# Antibody Fv variants against a GIY-YIG domain-containing protein

A glutamate on one strand of the target, a GIY-YIG domain-containing protein, was the most distinctive residue of this site, with hydrogen bonds from both CDR-H1 and CDR-H3 converging on it. The light chain of the starting Fv covered the nearby tyrosines, the start of a helix and both ends of the target chain.

Target sequence: MNYTYILRCADGSLYCGWTNHLDKRIEAHNLGKGAKYTKGRRPVTLAYYEEFTTREEAMKREAAIKRLSRQEKLKLID

Starting Fv: VH: EVQLVQSGAEVKKPGSSVKVSCKASGGTISNYYISWVRQAPGQGLEWMGVIFAGSGTTDYAQKFQGRVTITADESTSTAYMELSSLRSEDTAVYYCARGRGEHSAGVLGYWGQGTLVTVSS VL: NFMLTQPHSVSESPGKTVTISCTRSSGGILIYLGQWYQQRPGSAPTTVIYRNNKRPSGVPDRFSGSIDSSSNSASLTISGLKTEDEADYYCQSSDDSGYNVVFGGGTKLTVL

Predicted complex (target, then binder):
């Protein structure tokens, strides 16, 4: 299974990524091994995710979500 | 708002099969997960499996693997669940549920009214 | 593989507040988003909380959800209890298989 996800960071910012191992990926973010953006904004919590059978779909959706404004991301989460 | 309407109650003999339908109104099912959940009399909710209607990709709970088949027909916005080799322990209300949003399997947003299946000799 | 453990029953008086717990046996409660379903006698379940703490349209704001990482648990809190809140309540979560949906055993809420 492939996931496109949104994290809520400690400073209230939103981070979008993709993974095929959601629990391990979130753990990596909180250990400071996930991404440069999230390393200084820990702890992070999962706010939202979508599920895809292919990696290509999850990556395409990640790119689309990254182009959204903060308000559009918040509407997606709600 | 989407509504899920299920087929009517059924009485079945042990060893037979049952096929329950779940029709969605108010939109397509193509980008949605449809789950099936059952509830035996006086018991809790038990997840059986799921389909992504657009691809036909399914996953089944281990307990039902080999006995359950979930299908979907996008043209009629209808999902189906077939359970074979019925036993008295399969007497339950069977629910369909659609994911709250597109590509969301784990959040059951909308539920059908339920279909009672009674397995008796 | 994991389990969600709920109390079998809870009761409280109208106007009071009740909290129903849901403890996850393995995997972090913070890692996975949880749901709560209400089932009145003779009716299908309805969703009252999704993604830990969100309310669907039409669910009163006296229903709230929370999580606690120290106890690896989720909670449904119902304030201002009404007799119409008498129902069975199920928590639900998943794991990394993406499709492994697990329900708690259910909690019968009695409003006396």
């Amino acid at each position: 299974m492939n996931y496109t996800y949104i994290l809520r960071c400690a400073d209230g910012s939103l981070y979008c990524g993709w993974t095929n191992h959601l629990d391990k990926r979130i753990e990596a973010h909180n250990l400071g091994k996930g991404a440069k953006y999230t390393k200084g904004r820990r702890p992070v919590t999962l706010a939202y995710y979508e599920e895809f059978t292919t990696r290509e779909e999850a990556m395409k959706r990640e790119a689309a979500i990254k182009r959204l404004s903060r308000q559009e991301k918040l509407k997606l989460i709600d | 708002e989407v509504q899920l309407v299920q087929s009517g109650a059924e009485v079945k003999k042990p060893g037979s099969s049952v096929k329950v339908s779940c029709k969605a109104s108010g939109g397509t099912i193509s980008n949605y997960y449809i789950s099936w959940v059952r509830q035996a009399p006086g018991q809790g909710l038990e997840w059986m499996g799921v389909i992504f209607a657009g691809s036909g990709t399914t996953d089944y709970a281990q307990k039902f693997q080999g006995r359950v088949t979930i299908t979907a027909d996008e043209s009629t916005s209808t999902a189906y669940m077939e359970l074979s080799s019925l036993r008295s322990e399969d007497t339950a209300v069977y629910y369909c549920a659609r994911g709250r949003g597109e590509h969301s399997a784990g959040v059951l947003g909308y539920w059908g009214q339920g279909t009672l299946v009674t397995v008796s000799s | 593989n994991f389990m969600l453990t709920q109390p079998h029953s809870v009761s409280e008086s109208p106007g009071k507040t009740v909290t129903i717990s849901c403890t996850r046996s393995s995997g972090g409660i913070l890692i996975y988003l949880g749901q709560w379903y209400q089932q009145r006698p003779g009716s299908a379940p309805t969703t009252v909380i999704y993604r830990n703490n969100k309310r669907p349209s039409g669910v009163p704001d006296r229903f709230s959800g929370s999580i606690d990482s120290s106890s690896n648990s989720a909670s449904l809190t119902i304030s201002g209890l009404k007799t119409e809140d008498e129902a069975d309540y199920y928590c639900q979560s998943s794991d990394d298989s993406g499709y492994n949906v697990v329900f708690g055993g259910g909690t019968k809420l009695t409003v006396l």

Every structure and every effect on binding described here came from computational prediction, not from measurement. Numbering runs sequentially along each chain and follows no antibody scheme. Each variant was made from the baseline, the best design up to that point, and compared with it.

## The target's C-terminus and the Glu51 strand

Light Arg51→Lys, in CDR-L2, ranked far lower than the starting design. The arginine had rested against target Tyr48 and hydrogen-bonded to the backbone of target Ile77, whereas the lysine variant could not be placed reliably. Since lysine kept the positive charge, the reach and flat guanidinium group of arginine probably mattered.

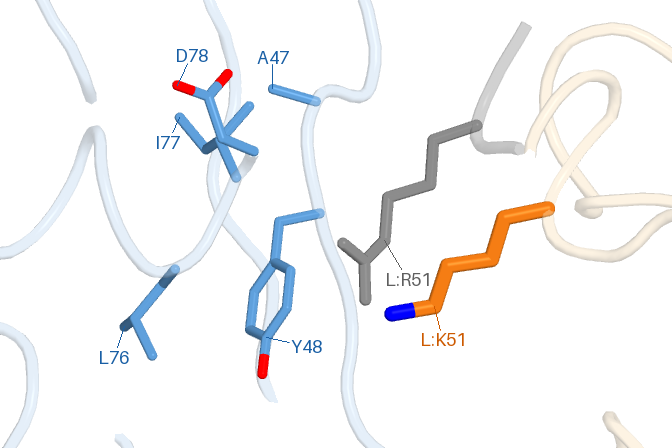
Light Arg51→Lys near target Tyr48, Ile77 and Asp78, with the old side chain in gray, the new one in orange and target residues in blue. The close-ups each come from a single predicted structure, whose polar contacts are dashed; some don't hold up in repeat predictions, and the text doesn't count them.

With heavy Ala105→Arg, in CDR-H3, predicted binding was much weaker. The alanine backbone had formed a hydrogen bond to target Glu51, and no dependable complex emerged after the substitution. Arginine can pair with glutamate, but a loop lying this close may have had no room for it.

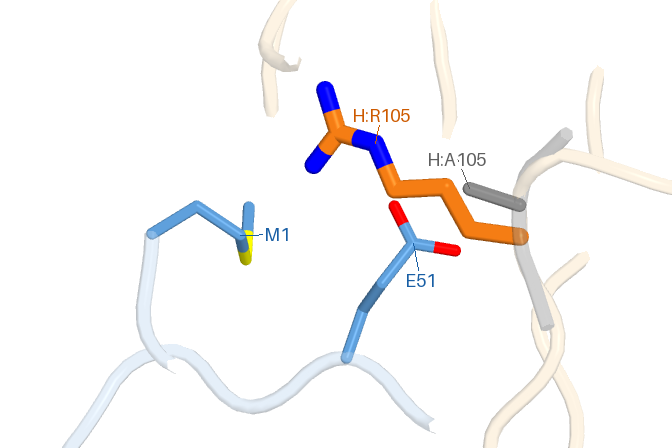
Heavy Ala105→Arg beside target Met1 and Glu51.

## Around target Asp23 and the N-terminus

Light Ile31→Ser, in CDR-L1, was predicted to boost binding and became the baseline. Both side chains lay against target Asp23, so the contacts alone did not explain the gain. A small polar residue was plausibly a better neighbor for the carboxylate than a branched hydrocarbon.

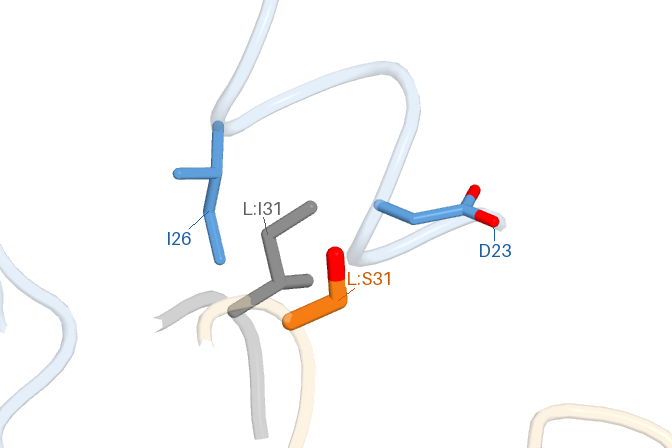
Light Ile31→Ser with target Asp23 and Ile26.

Light Gly28→Asn and light Tyr99→Phe together ranked higher, and both were kept. In CDR-L1, the glycine had made no consistent contact, while the asparagine grazed target Asp23. In CDR-L3, the ring stayed against target Met1 after losing its hydroxyl, a pairing that suits a nonpolar side chain. This variant could not apportion the gain between the two.

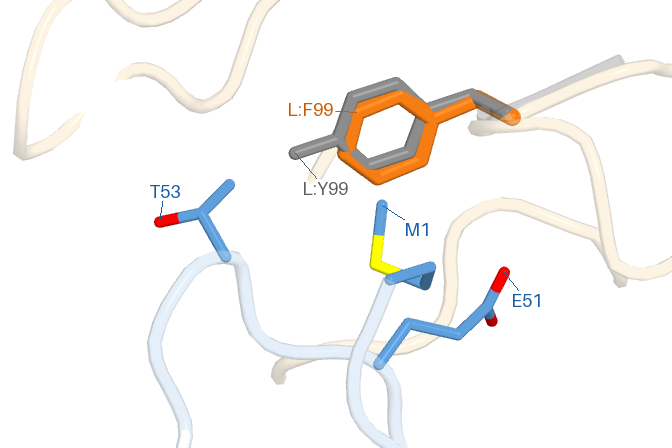
Light Tyr99→Phe among target Met1, Glu51 and Thr53.

The calculation strongly disfavored heavy Thr57→Tyr, in CDR-H2. The threonine had only brushed target Thr53 in the baseline, yet the variant had no trustworthy binding mode. So faint a contact hardly accounted for the loss, and the large ring may have crowded this edge of the interface.

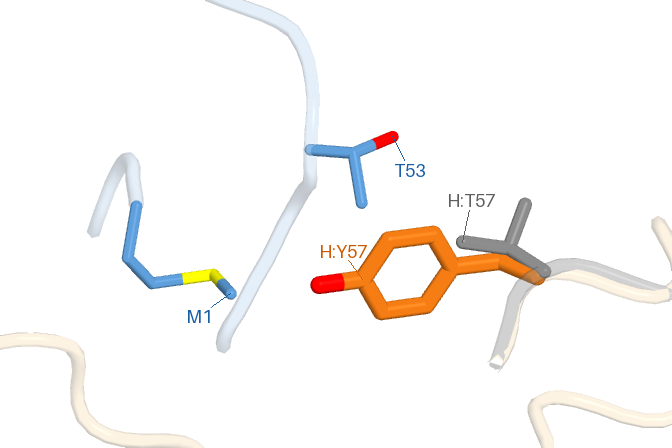
Heavy Thr57→Tyr, laid onto the baseline pose near target Met1 and Thr53.

Predicted affinity was far lower for light Gly98→Tyr. This CDR-L3 glycine had just reached target Met1 and Tyr3, and with tyrosine the placement of the Fv became uncertain. The loop may have needed either the small size of glycine or its unusual backbone freedom.

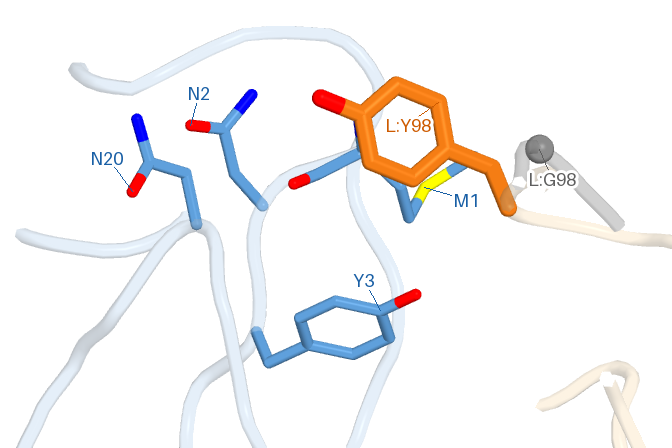
Light Gly98→Tyr, superimposed on the baseline pose by target Met1, Asn2, Tyr3 and Asn20.

## The CDR1 tyrosines and CDR-L3

Combining heavy Tyr33→Met with light Tyr32→Phe was predicted to diminish binding sharply. The heavy tyrosine had hydrogen-bonded to the backbone of target Glu51, and the light one had leaned on target Leu22 and Asp23. The variant gave no reliable complex. Methionine lacks the hydroxyl needed for that bond, a plausible cause, although neither substitution was tested alone.

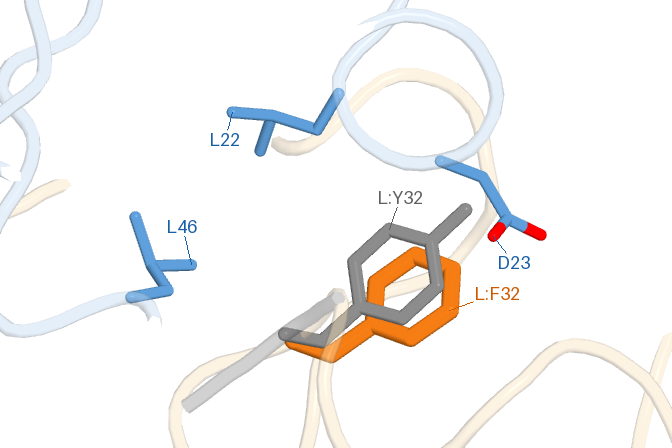
Light Tyr32→Phe, laid onto the baseline pose beside target Leu22, Asp23 and Leu46.

A variant carrying light Tyr32→Glu and light Asp96→Asn ranked far lower. In the baseline, the tyrosine covered target Leu22 and Asp23, while the aspartate touched target His21 and hydrogen-bonded to the Leu22 backbone. The new contacts could not be modelled with confidence. Glutamate may have been repelled by target Asp23, or asparagine may have accepted the backbone bond less well.

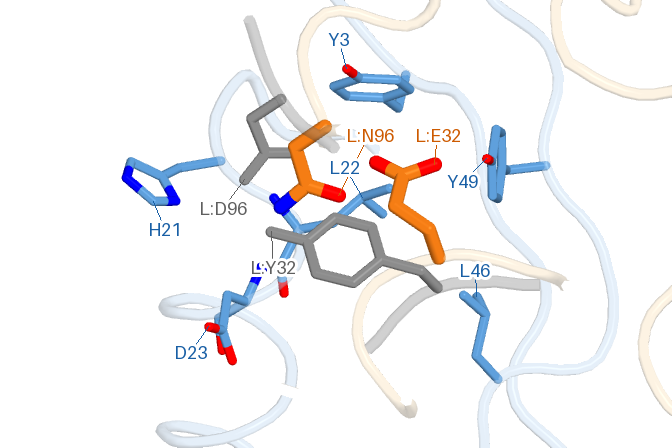
Light Tyr32→Glu and Asp96→Asn, overlaid on the baseline pose with target His21, Leu22 and Asp23.

## The target strand from Leu46 to Glu51

Heavy Gly106→His, in CDR-H3, gave stronger predicted binding and was carried forward. Glycine had offered only a backbone hydrogen bond to target Glu51. Histidine kept it, added a side-chain bond to the same residue, and settled against target Tyr49 and Glu51. Elsewhere, heavy Ala105 closed in on target Glu51, and light Lys54 on target Ile77. An imidazole can both cover a ring and donate a hydrogen bond, which likely suited this spot.

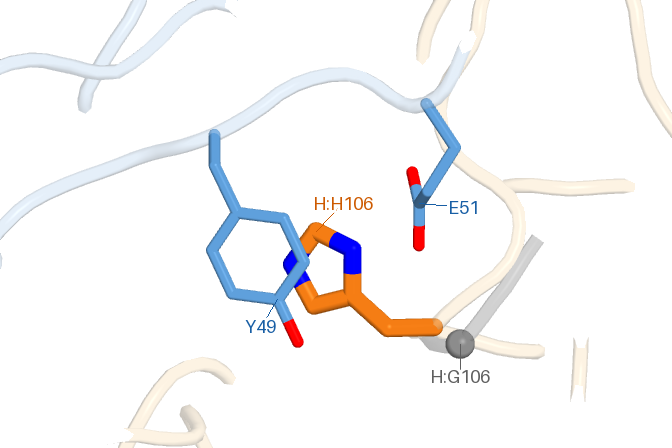
Heavy Gly106→His with target Tyr49 and Glu51.

Light Ser31→Asn with light Leu33→Gly was heavily disfavored by the calculation. Where serine had simply touched target Asp23, asparagine hydrogen-bonded to it and reached target Ile26. Glycine, however, gave up the leucine's contacts with target Leu46, Tyr48 and Tyr49. Light Asp96 gained a bond to the target Asp23 backbone, but light Tyr32 left target Leu22 and CDR-H3 lost part of its hold on target Glu51. The missing hydrophobic packing probably outweighed the new polar contacts, though the two substitutions were not separated.

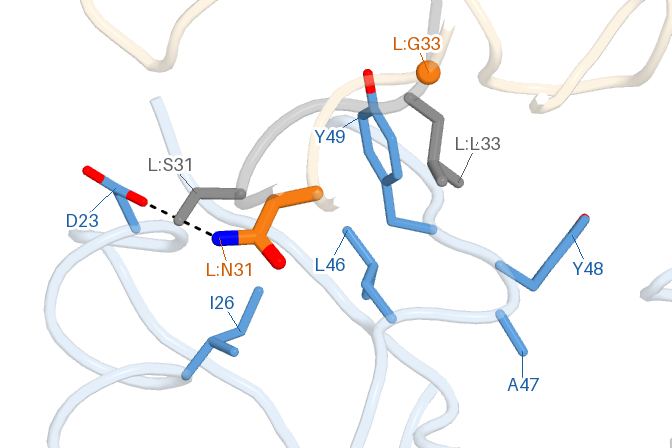
Light Ser31→Asn and Leu33→Gly facing target Asp23, Ile26, Leu46, Tyr48 and Tyr49.

After heavy Tyr33→Trp and heavy Ala105→Leu, predicted affinity was much lower. Both original residues had hydrogen-bonded to target Glu51 and packed against it, and neither replacement stayed in contact with the target. Heavy His106 also lost its backbone bond and its packing along the strand. Added bulk at either position, or both, may have displaced the heavy-chain loops.

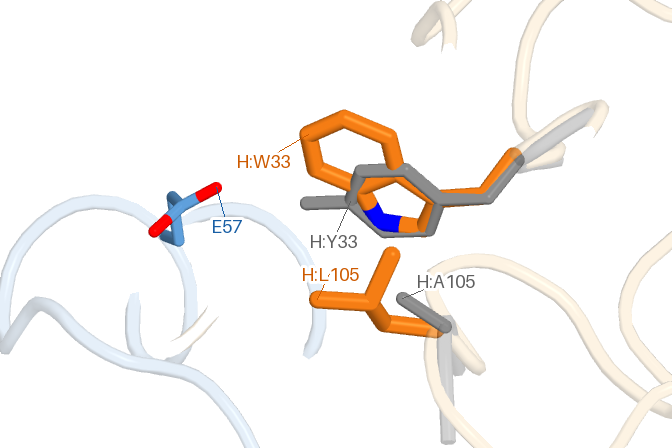
Heavy Tyr33→Trp and Ala105→Leu near target Glu57, with the baseline laid onto the variant's pose.

Light Tyr32→Val plus light Leu33→Lys ranked far below the baseline. The original pair had spanned target Leu22, Asp23, Leu46, Tyr48 and Tyr49, and no convincing arrangement was found for the variant. Shrinking the aromatic residue or bringing a charge onto this largely nonpolar patch could each have contributed.

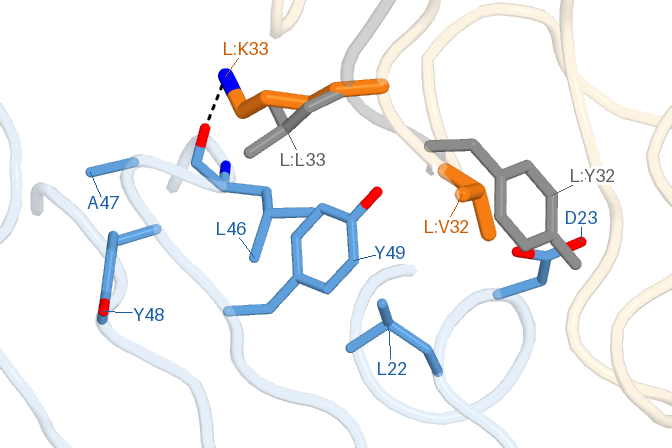
Light Tyr32→Val and Leu33→Lys with target Leu22, Asp23, Leu46, Tyr48 and Tyr49.

Heavy His106→Asp made predicted binding far weaker. Histidine had bridged target Tyr49 and Glu51, whereas the aspartate variant had no well-defined position on the target. The likely reasons were loss of the ring and repulsion between neighboring carboxylates.

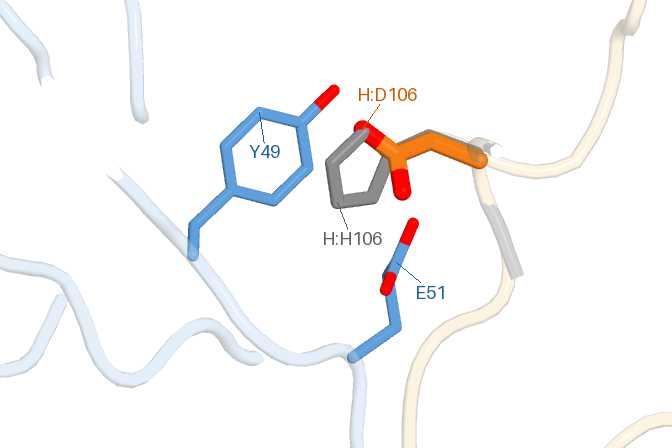
Heavy His106→Asp, laid onto the baseline pose next to target Tyr49 and Glu51.

At the same position, heavy His106→Gln ranked lower, though less drastically. Glutamine lay against target Tyr49 and hydrogen-bonded to its backbone, but made none of the histidine's contacts with target Glu51. Among other shifts, heavy Ala105 stopped packing against Glu51 and light Lys54 drew away from target Ile77. A neutral amide seemed more tolerable here than an acid, without matching the imidazole's fit to the glutamate.

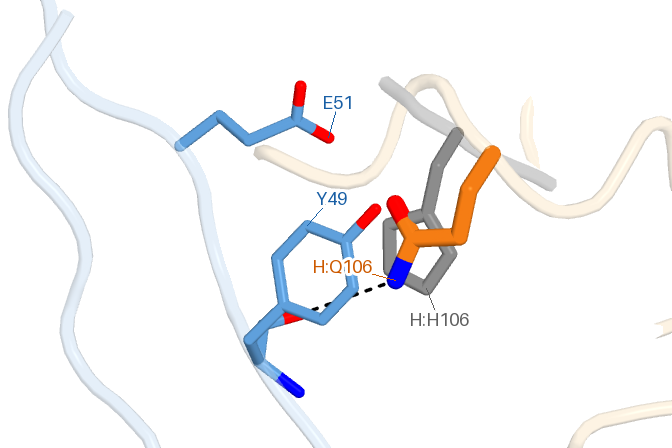
Heavy His106→Gln beside target Tyr49 and Glu51.

## The CDR-L1 loop

Light Leu33→Phe was predicted to diminish binding. The ring retained the leucine's contacts with target Leu46, Tyr48 and Tyr49 and added target Ala47. However, packing was lost between heavy Ala105 and target Glu51, and between light Tyr50 and target Asp78. The larger side chain may have nudged the Fv out of its best fit elsewhere.

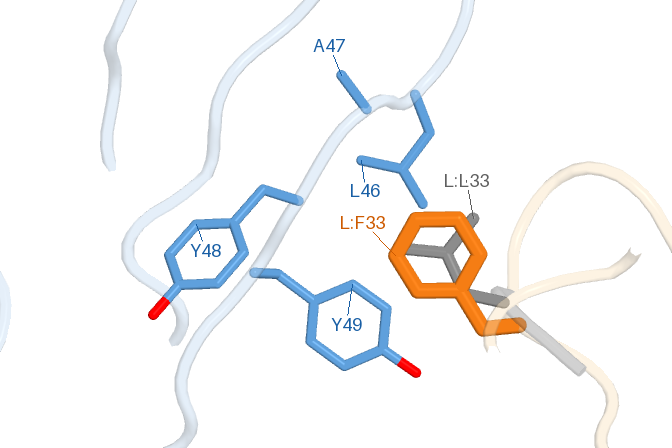
Light Leu33→Phe against target Leu46, Ala47, Tyr48 and Tyr49.

Light Asn28→Ser left predicted affinity about unchanged, and the baseline kept asparagine. In this baseline the asparagine had no persistent contact, while serine skimmed target Asp23 and light Lys54 lost its packing against target Ile77. Light position 28 appeared peripheral enough to accept either polar residue.

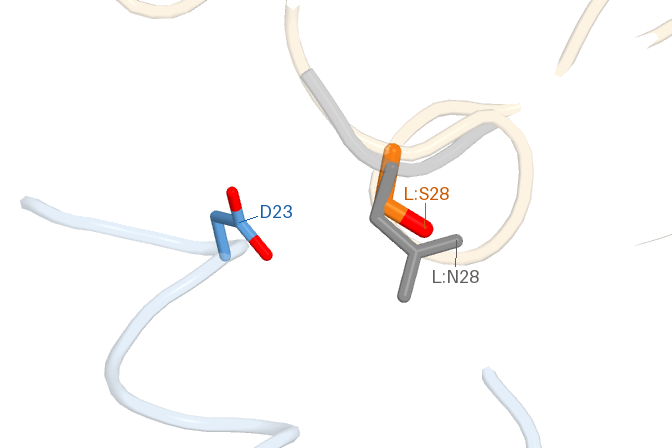
Light Asn28→Ser near target Asp23.

## The whole interface

The best design combined heavy Gly106→His with light Gly28→Asn, Ile31→Ser and Tyr99→Phe. It ranked far higher than the start, and its interface was predicted with confidence.

Final Fv: VH: EVQLVQSGAEVKKPGSSVKVSCKASGGTISNYYISWVRQAPGQGLEWMGVIFAGSGTTDYAQKFQGRVTITADESTSTAYMELSSLRSEDTAVYYCARGRGEHSAHVLGYWGQGTLVTVSS VL: NFMLTQPHSVSESPGKTVTISCTRSSGNILSYLGQWYQQRPGSAPTTVIYRNNKRPSGVPDRFSGSIDSSSNSASLTISGLKTEDEADYYCQSSDDSGFNVVFGGGTKLTVL

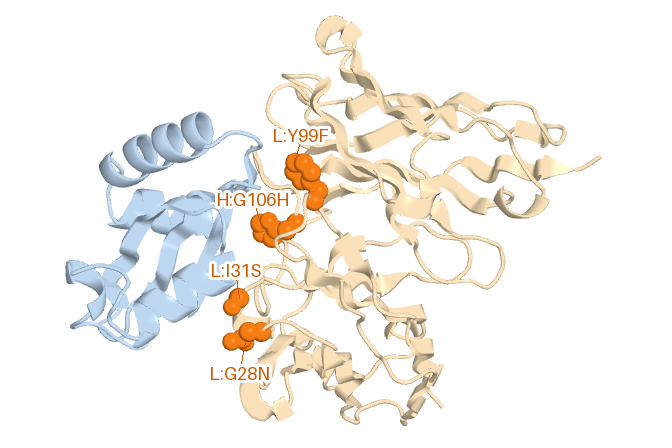
The final complex, with the target in pale blue, the Fv in pale orange and side chains that differ from the start as orange spheres.

The predictions favored a heavy chain that enclosed target Glu51. Heavy Tyr33 supplied a hydroxyl for the target backbone, heavy His103 and a small Ala105 made main-chain hydrogen bonds, and heavy His106 provided a hydrogen-bonding ring that also reached target Tyr49.

In the light chain, they favored a small polar residue at 31, an aromatic at 32 over target Leu22 and Asp23, and a medium-sized aliphatic residue at 33 against the hydrophobic patch of the strand. Light Arg51 bonded to the backbone near the target's C-terminus, where light Lys54 formed a salt bridge with target Asp78. Light Asp96 hydrogen-bonded to target Tyr3 and the Leu22 backbone, and light Phe99 covered target Met1 and Thr53.

The calculations argued against bulky replacements at heavy 57, heavy 105 and light 98, against lysine at light 51, and against a new acid beside target Glu51. Extra local contacts, such as those of light Phe33, were not favored when packing was lost elsewhere.